Swapping Residues on a Nanobody Against an Acyl Carrier Protein

The surface covered here is built mainly from two stretches of helix. One, near the start of the target, offers L4, H5 and S8. The other, near its end, offers R73, E75, E76, F79 and D83. It is a mixed face: greasy at L4 and F79, and rich in acid at E75, E76 and D83. The target is the acyl carrier protein from Chitinimonas, a small protein that carries growing acyl chains during fatty acid synthesis.

Target sequence: MPSLHDFSGKLLGFISRSFLDGDKQLTVETPLMELNILDSVSVFDIVDFISTEYRIRIPLEEIHPANFHSVVRLEELIFRLADGESGK

The binder is a nanobody, a single antibody domain that reaches its target mostly through three loops, CDR1, CDR2 and CDR3.

Starting binder sequence: QVKLQESGGGLVQPGESLTLSCAVSVRLGSRVIYGWYRQAPGKQREMVASITSGGTADYLDSVKGRFTVSRDNTKNTVKLQMNSLKPEDTAIYYCNALHLPDGVRYDYWGQGTQVTVSS

This is the structural model for those sequences.
Amino acid sequence: MPSLHDFSGKLLGFISRSFLDGDKQLTVETPLMELNILDSVSVFDIVDFISTEYRIRIPLEEIHPANFHSVVRLEELIFRLADGESGK
Amino acid sequence: QVKLQESGGGLVQPGESLTLSCAVSVRLGSRVIYGWYRQAPGKQREMVASITSGGTADYLDSVKGRFTVSRDNTKNTVKLQMNSLKPEDTAIYYCNALHLPDGVRYDYWGQGTQVTVSS
């Protein structure tokens, strides 16, 4: 399992390769949903990536636009899920 | 502004132990991962150990069983216990804190402390 420190970089790479043909104009703050980089279908590709790479299952109630707004929001979610017993 | 200050480095013989300590100037609470990284001359910086705010630790394979990362929330410090040191552990060791409060990413680094294991 890769380090959680590297999560944002790994996810940016995945999004760039999967949805933007390798275009690397993304930042951790890019508004992915507002710019139509992600839609309701591609969100589940990200869920699968996270499950496969980090073995973190995202509960269905967490799969909504606010959490998928940007890579940094997803990183925040993943940190919270990884800390589940002590998180907010 | 968060400041990380490493201490505890030095020159030791193979098989000896060192304890590195990282003082964190501000209590970060949750949503933070602390890490120890090292960089030897001519090599890329590599993660040695990490610990989440919830206490979950992870280690570089070559140091498992020899190194232990821990947190003291009372003293706001992160420690790396290094046992059975080898010449290949010689490097500058950096403390890191990755903090994600409210959708903003803050990646803090210390200046580093030298660990030298004689060959």

Residues are numbered sequentially along each chain, not by an antibody scheme. Structures and outcomes alike are computed, not measured: a model predicts each interface and judges binding from it, so whether any design really binds is unknown. Each mutant is built on the parent, the best design so far, and replaces it only if its predicted binding is better.

At the start, CDR1 of the binder lays I33 on target L4 and F79. In CDR2, T52, S53 and G54 hydrogen-bond to target D83. In CDR3, L98 and L100 cover F79, D102 pairs with R73, and R105 pairs with E75.

1. Does S53K, in CDR2 of the binder, raise predicted binding? It doesn't; it lowers it, and the parent stays. In the parent, S53 hydrogen-bonds to target D83. A lysine might seem a good partner for that acid, but the model can't place K53 reliably. Perhaps the longer, bulkier side chain doesn't fit where a small serine did.

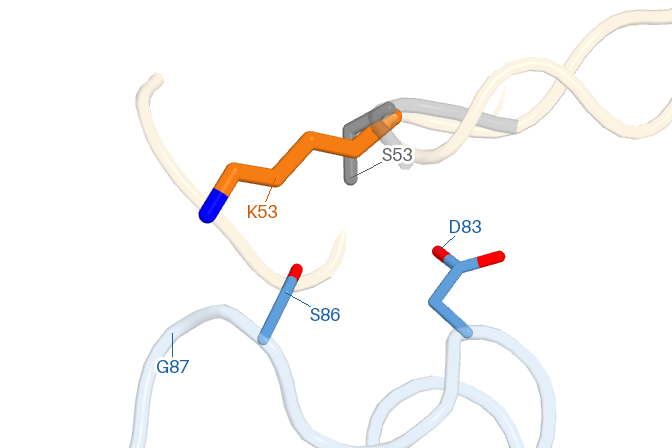
Close-up of S53K near target residues D83, S86 and G87, with the old side chain in gray, the new one in orange and the target in blue. These views use one predicted model apiece and draw its polar contacts as dashes; the discussion ignores those that don't recur across predictions.

2. In the computational model, does the triple mutant S30P (CDR1), L98I and P101G (both CDR3) tighten or loosen the complex? It loosens it, so the parent is kept. L98 was the main contact of the three, resting on target H5 and F79; P101 only grazed E76, and S30 had no steady partner. None of the new residues has a dependable position, so the contacts can't say which swap does the harm.

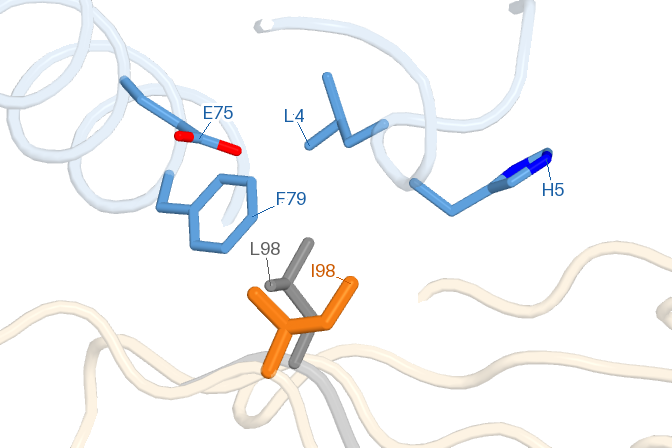
Close-up of L98I near target residues L4, H5, E75 and F79.

3. Could L98E, a single swap in CDR3, boost the binder's affinity for the target? No, it likely reduces it, and the parent stays. L98 lies against target H5 and F79. Glutamate brings a negative charge to a spot beside greasy F79, and that mismatch is a likely reason for the loss, although the model's placement of E98 is too uncertain to show it directly.

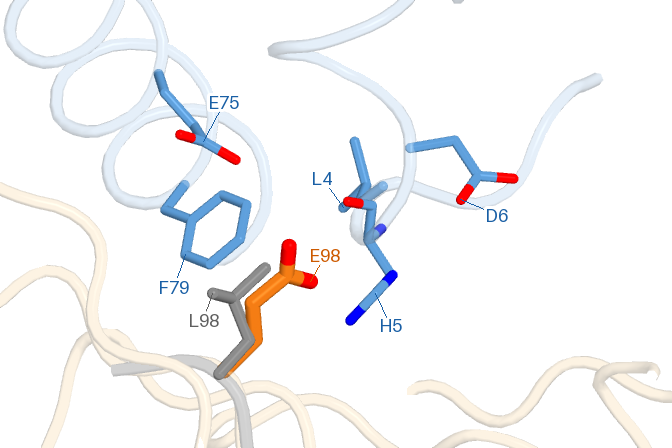
Close-up of L98E, laid onto the earlier design's pose, near target residues L4, H5, D6, E75 and F79.

4. Would S53K (CDR2) with G103L (CDR3) tighten or loosen the predicted grip on the target? Loosen it; the parent is unchanged. S53 bonds to target D83, while G103 uses its backbone to bond to E76. Neither new side chain can be placed with confidence. S53K already lowers predicted binding alone, so this pair doesn't reveal what G103L does by itself.

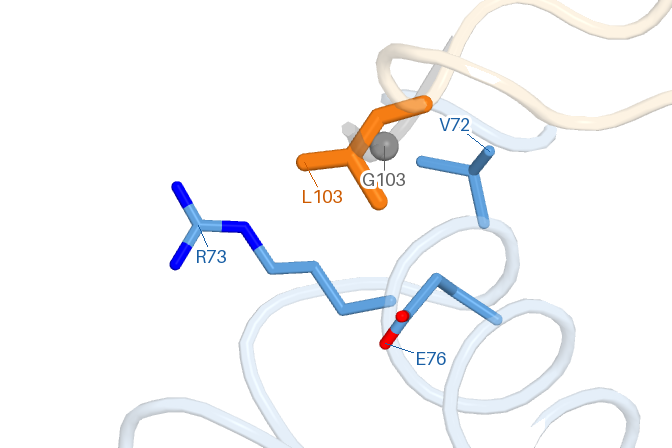
Close-up of G103L near target residues V72, R73 and E76.

5. Where does the double mutant N96D and L98S, both in CDR3, land relative to the parent? About on par by prediction, so the parent stays. D96 grazes target H5 just as N96 did. S98 still touches F79 and adds a hydrogen bond to H5. The binder also shifts: T52 and G54 lose their bonds to D83, while the backbone of R31 gains one. These gains and losses may roughly cancel.

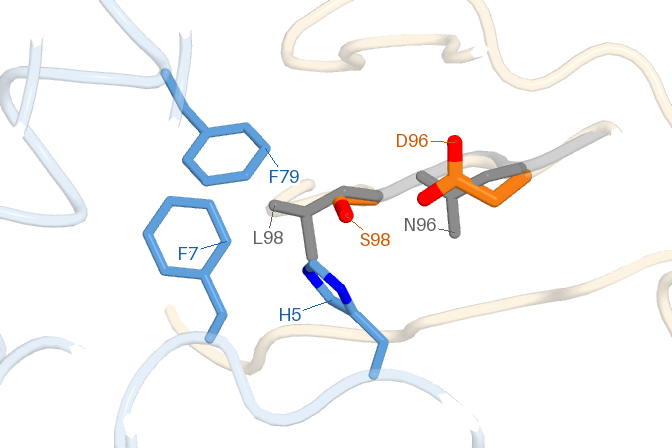
Close-up of L98S and N96D, with the old binder laid onto the new pose, near target residues H5, F7 and F79.

6. Does T52F, in CDR2, raise predicted binding? It does, and the mutant becomes the new parent, carrying F52 forward. T52 made a hydrogen bond to target D83. F52 gives that up and instead lies across L4, F79, A82 and D83. S53 loses its bond to D83 too, and I33 its contact with L4. The likely reason for the gain is that a large aromatic ring covers this greasy patch better than a small threonine.

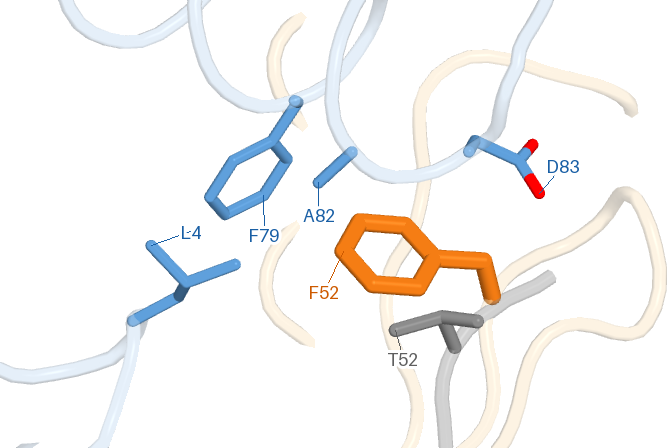
Close-up of T52F near target residues L4, F79, A82 and D83.

7. In the computational model, does F52R (CDR2) with R105Y (CDR3) tighten or loosen the complex? It loosens it by a wide margin, and the parent stays. F52 covers L4 and F79 on the target; R105 pairs with E75 and hydrogen-bonds to S8 and the backbone of H5. Neither replacement settles into a reliable position. Tyrosine has no positive charge to offer E75, which may be part of the problem, but the two swaps can't be separated.

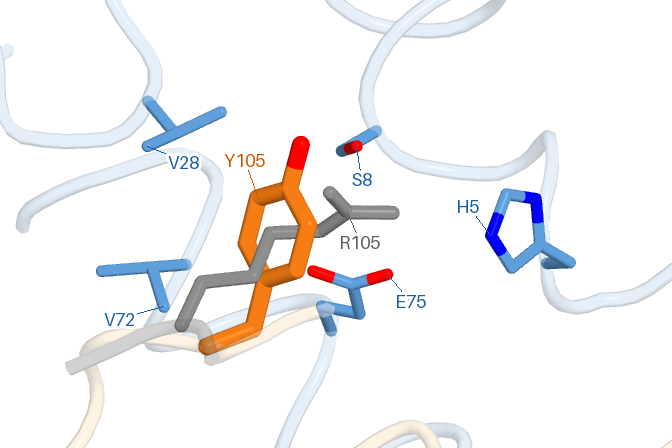
Close-up of R105Y, laid onto the earlier design's pose, near target residues H5, S8, V28, V72 and E75.

8. Could I33L (CDR1), T56L (CDR2) and L100V (CDR3) together boost affinity? Yes, the model expects much stronger binding, and all three swaps join the parent. L33 reaches target L4 and H5 as well as F79, where I33 touched only F79. L56 now rests on M1, and V100 keeps the contacts of L100 with E75, E76 and F79. Nearby, R31 forms a salt bridge with D83, although D102 loses its own with R73. Added greasy contact probably helps, but no single swap can claim the gain.

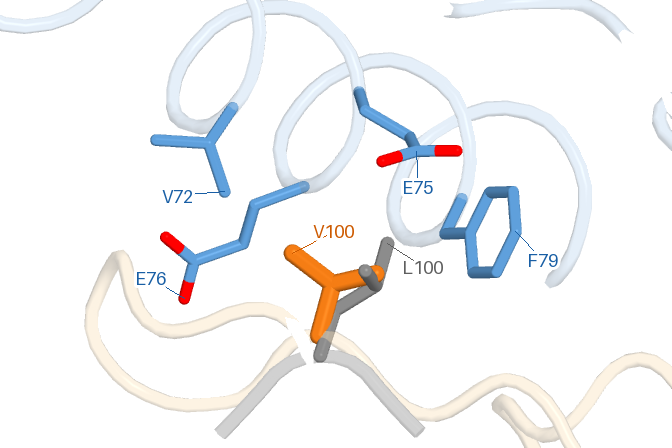
Close-up of L100V near target residues V72, E75, E76 and F79.

9. Would L33I (CDR1) with F52T (CDR2) tighten or loosen the predicted grip? Loosen it, and by a lot; the parent is kept. Both swaps restore residues of the starting design. I33 lets go of target H5, and T52 only brushes L4, A82 and D83, where F52 lay firmly on them and on F79. R31 turns from D83 to E76. The lost greasy cover is a fair explanation, shared between the two positions.

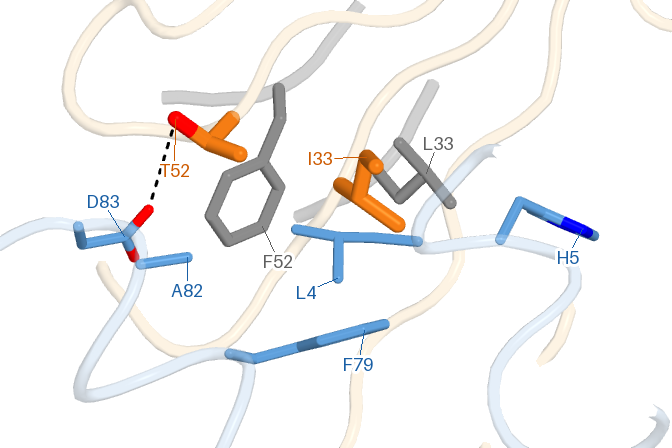
Close-up of L33I and F52T near target residues L4, H5, F79, A82 and D83.

10. Where does the double mutant R31Q (CDR1) and R105G (CDR3) land relative to the parent? Far below it by prediction, so the parent stays. R31 forms a salt bridge with target D83, and R105 forms one with E75 and a hydrogen bond to S8. Neither glutamine nor glycine carries a charge, so both ion pairs must go, which probably accounts for much of the drop. The modelled positions of the new residues are unreliable, and the two losses can't be weighed separately.

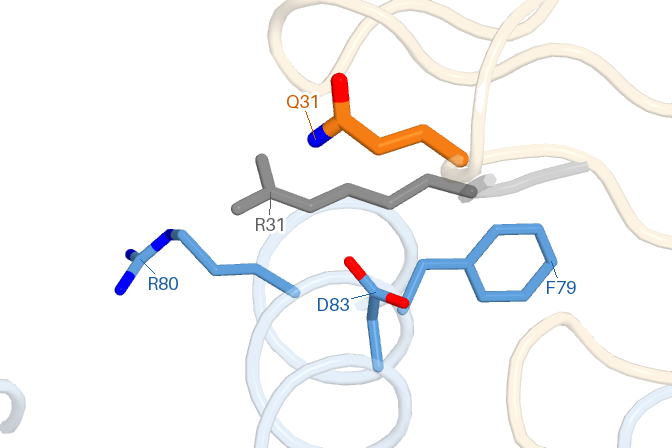
Close-up of R31Q, laid onto the earlier design's pose, near target residues F79, R80 and D83.

11. Does L98S with P101Y, both in CDR3, raise predicted binding? It doesn't; it lowers it sharply, and the parent stays. S98 only skims target F79, where L98 rested on it, and V100 moves off F79 onto V72. Y101 touches E76 as lightly as P101 did. D102 regains a salt bridge with R73, yet that doesn't rescue the mutant. Weaker cover over F79 is the likeliest cause.

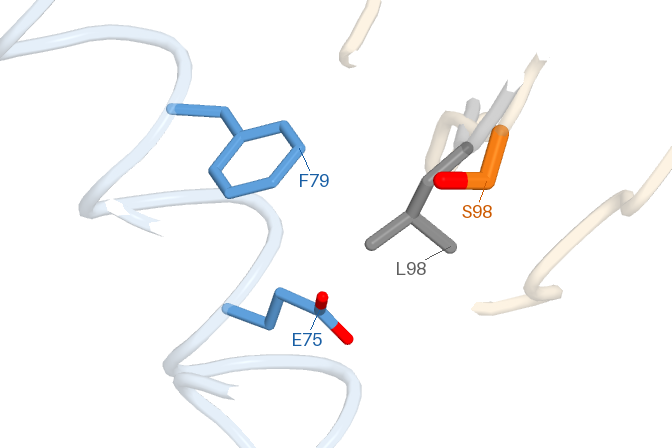
Close-up of L98S near target residues E75 and F79.

12. In the computational model, does V100N with D102E, both in CDR3, tighten or loosen the complex? It loosens it, and the parent is kept. N100 gains hydrogen bonds to target E75 and the backbone of V72, and still touches E76 and F79. E102 moves its backbone bond from E76 to R73. The whole binder shifts, and S30 loses its bond to D83. The new polar contacts may not repay that disruption, and the blame can't be divided between the swaps.

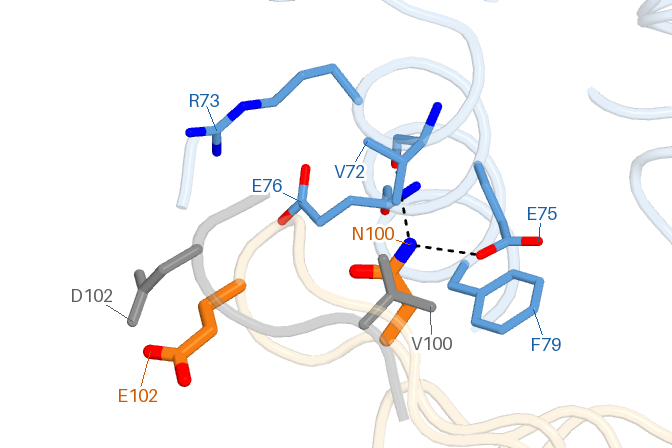
Close-up of V100N and D102E near target residues V72, R73, E75, E76 and F79.

13. Could S50Y and L56I (both CDR2) with P101S (CDR3) boost affinity? No, the model expects a large loss, and the parent stays. S50 hydrogen-bonds to target S3; Y50 merely grazes F7, E53 and Y54. I56 leaves M1 for A82, while S101 brushes E76 as P101 did. The binder also shifts its position. A bulky tyrosine in place of a small serine may force that move, but the swaps came together.

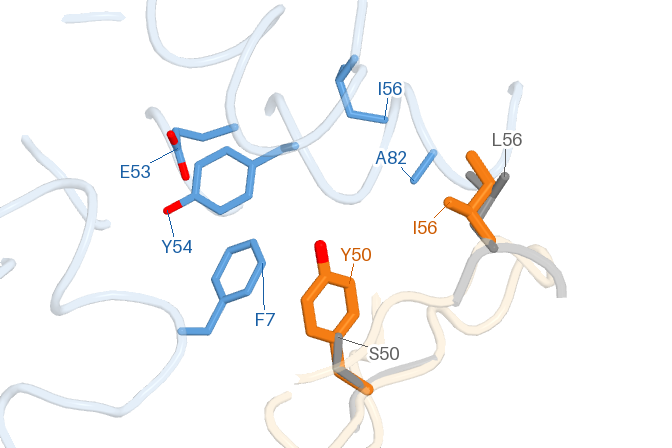
Close-up of L56I and S50Y, with the old binder laid onto the new pose, near target residues F7, E53, Y54, I56 and A82.

14. Would S30W (CDR1) with D102F (CDR3) tighten or loosen the predicted grip? Loosen it; the parent is unchanged. S30 hydrogen-bonds to target D83, but W30 finds no steady partner. F102 keeps the backbone bond to E76 and removes a negative charge that sat near that acid, yet the mutant still falls short. The lost bond at position 30 may contribute, though the pair can't be untangled.

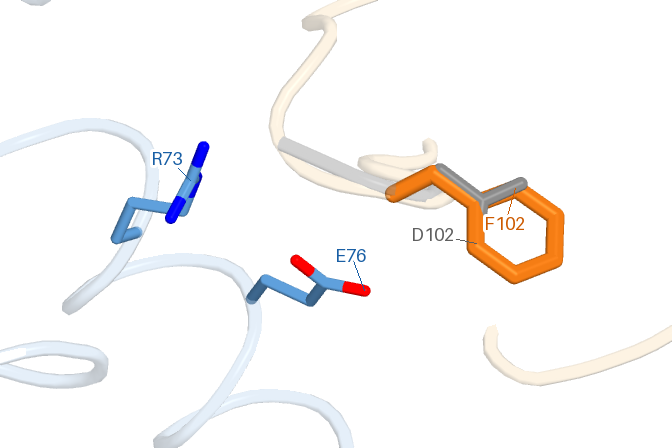
Close-up of D102F near target residues R73 and E76.

15. Where does the triple mutant S30R (CDR1), F52D and S53L (both CDR2) land relative to the parent? Far below it in the model, so the parent stays. S30 and S53 both hydrogen-bond to target D83, and F52 covers L4, F79 and A82. Aspartate would put a negative charge on that greasy patch, close to D83, a plausible source of trouble. None of the three new residues is placed reliably, so their shares remain unknown.

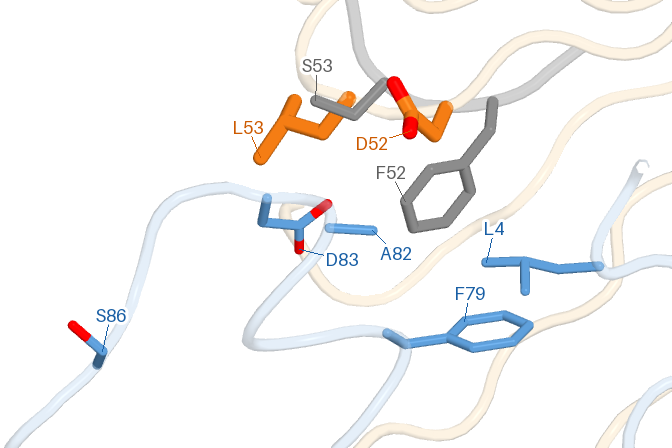
Close-up of F52D and S53L near target residues L4, F79, A82, D83 and S86.

16. Does P101T, alone in CDR3, raise predicted binding? It doesn't; binding is about level, and the parent stays. P101 only grazes target E76, and T101 does the same. With so little contact before or after, there is probably little here to win or lose.

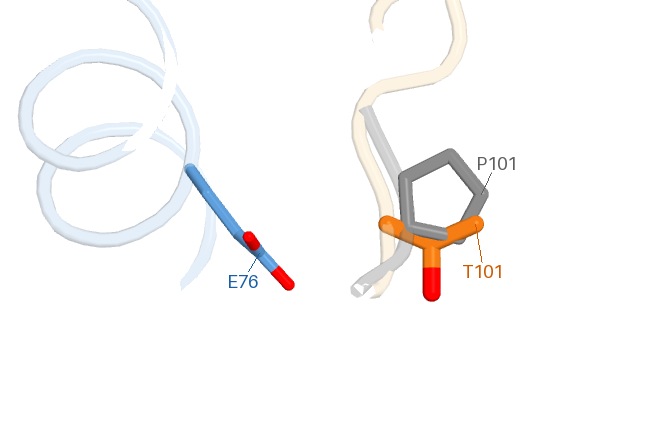
Close-up of P101T near target residue E76.

17. In the computational model, does P101T with V104R, both in CDR3, tighten or loosen the complex? It tightens it, and both swaps enter the parent. P101T is about neutral alone, so the gain probably depends on V104R. Yet R104 only skims target V72, as V104 did. Elsewhere, S30 trades D83 for E85, and R31 now pairs with E76 while its backbone bonds to D83. The direct contacts don't explain the gain; a positive charge facing an acid-rich target may help from a distance.

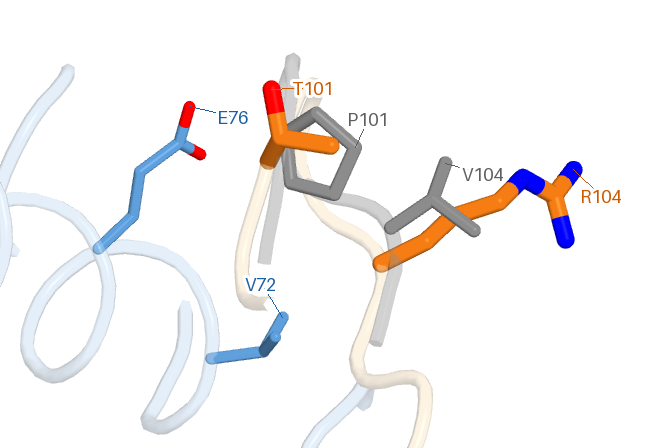
Close-up of V104R and P101T near target residues V72 and E76.

18. Could V100L with D102R, both in CDR3, boost affinity? No, the model expects a far weaker complex, and the parent stays. L100 touches the same target residues as V100: E75, E76 and F79. R102 keeps the backbone bond to E76. Around them, S30 returns from E85 to D83, and R31 moves its salt bridge from E76 to D83. These contacts don't account for so large a loss, and neither swap can be singled out.

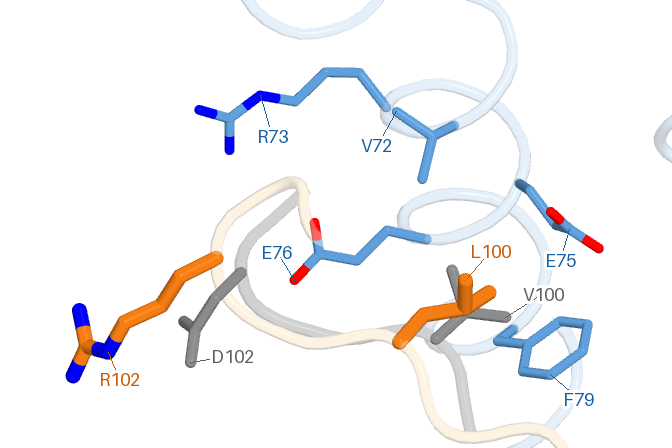
Close-up of V100L and D102R near target residues V72, R73, E75, E76 and F79.

19. Would G54H (CDR2) with D102E and R104P (both CDR3) tighten or loosen the predicted grip? Loosen it, by a wide margin; the parent is kept. G54 and D102 use their backbones to bond to target D83 and E76, while R104 barely meets V72. The replacements have no dependable positions. Proline does remove the positive charge at 104, which may matter, but three swaps at once leave the cause open.

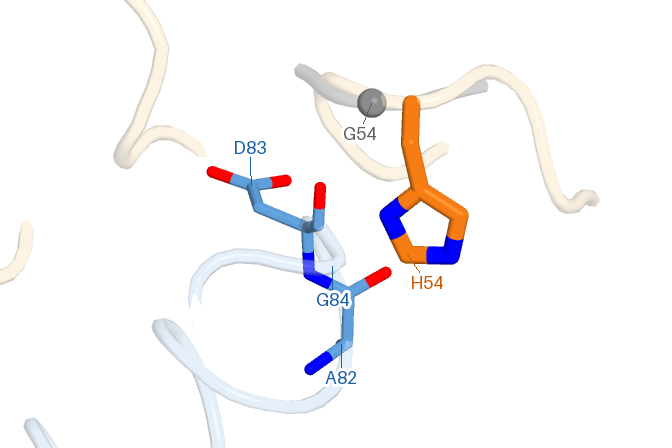
Close-up of G54H, laid onto the earlier design's pose, near target residues A82, D83 and G84.

The overall best is therefore the mutant from paragraph 17. It carries I33L, T52F, T56L, L100V, P101T and V104R, and its predicted binding is far better than that of the starting design.

Final binder sequence: QVKLQESGGGLVQPGESLTLSCAVSVRLGSRVLYGWYRQAPGKQREMVASIFSGGLADYLDSVKGRFTVSRDNTKNTVKLQMNSLKPEDTAIYYCNALHVTDGRRYDYWGQGTQVTVSS

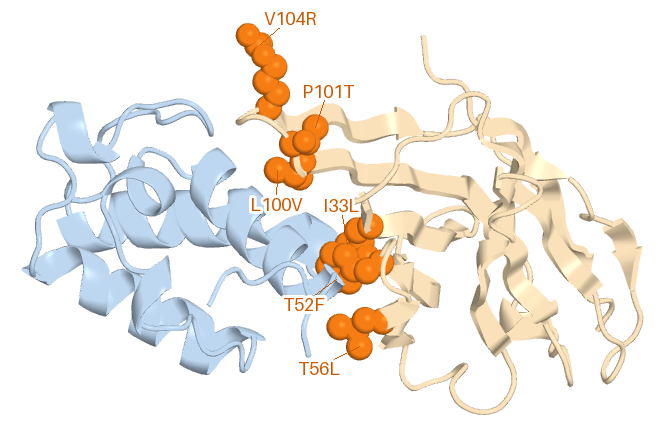
The whole final complex, with the target in pale blue, the binder in pale orange and the side chains that differ from the start as orange spheres.

What does this target want from a binder? The predictions favor greasy cover over L4 and F79, framed by charge and hydrogen bonds that answer the surrounding acids.

Position 52 gives the clearest lesson: phenylalanine beats threonine on its own, and mutants with threonine, arginine or aspartate there all fall far behind, though always with other swaps. Position 98 favors leucine. Glutamate alone hurts, while serine is level in one setting and part of a large loss in another. Leucine at 33 and 56 and valine at 100 arrived together, so their separate worth is unknown.

Arginine suits positions 31 and 105, where it can pair with E76, D83 or E85 and with E75, respectively; replacements were modelled only in combinations, and all did badly. Arginine at 104 also looks useful, for reasons the contacts leave unclear. Position 101 tolerates threonine.

Around D83, small residues are the safer choice: serine at 53, where lysine alone hurts, and probably glycine at 54. Keeping aspartate at 102 also looks sensible, since every mutant that changes it is predicted to do worse, though never as a lone swap. The things to avoid are an acid against the F79 patch, the loss of the arginines that meet the target's acids, and bulk where a small residue already fits.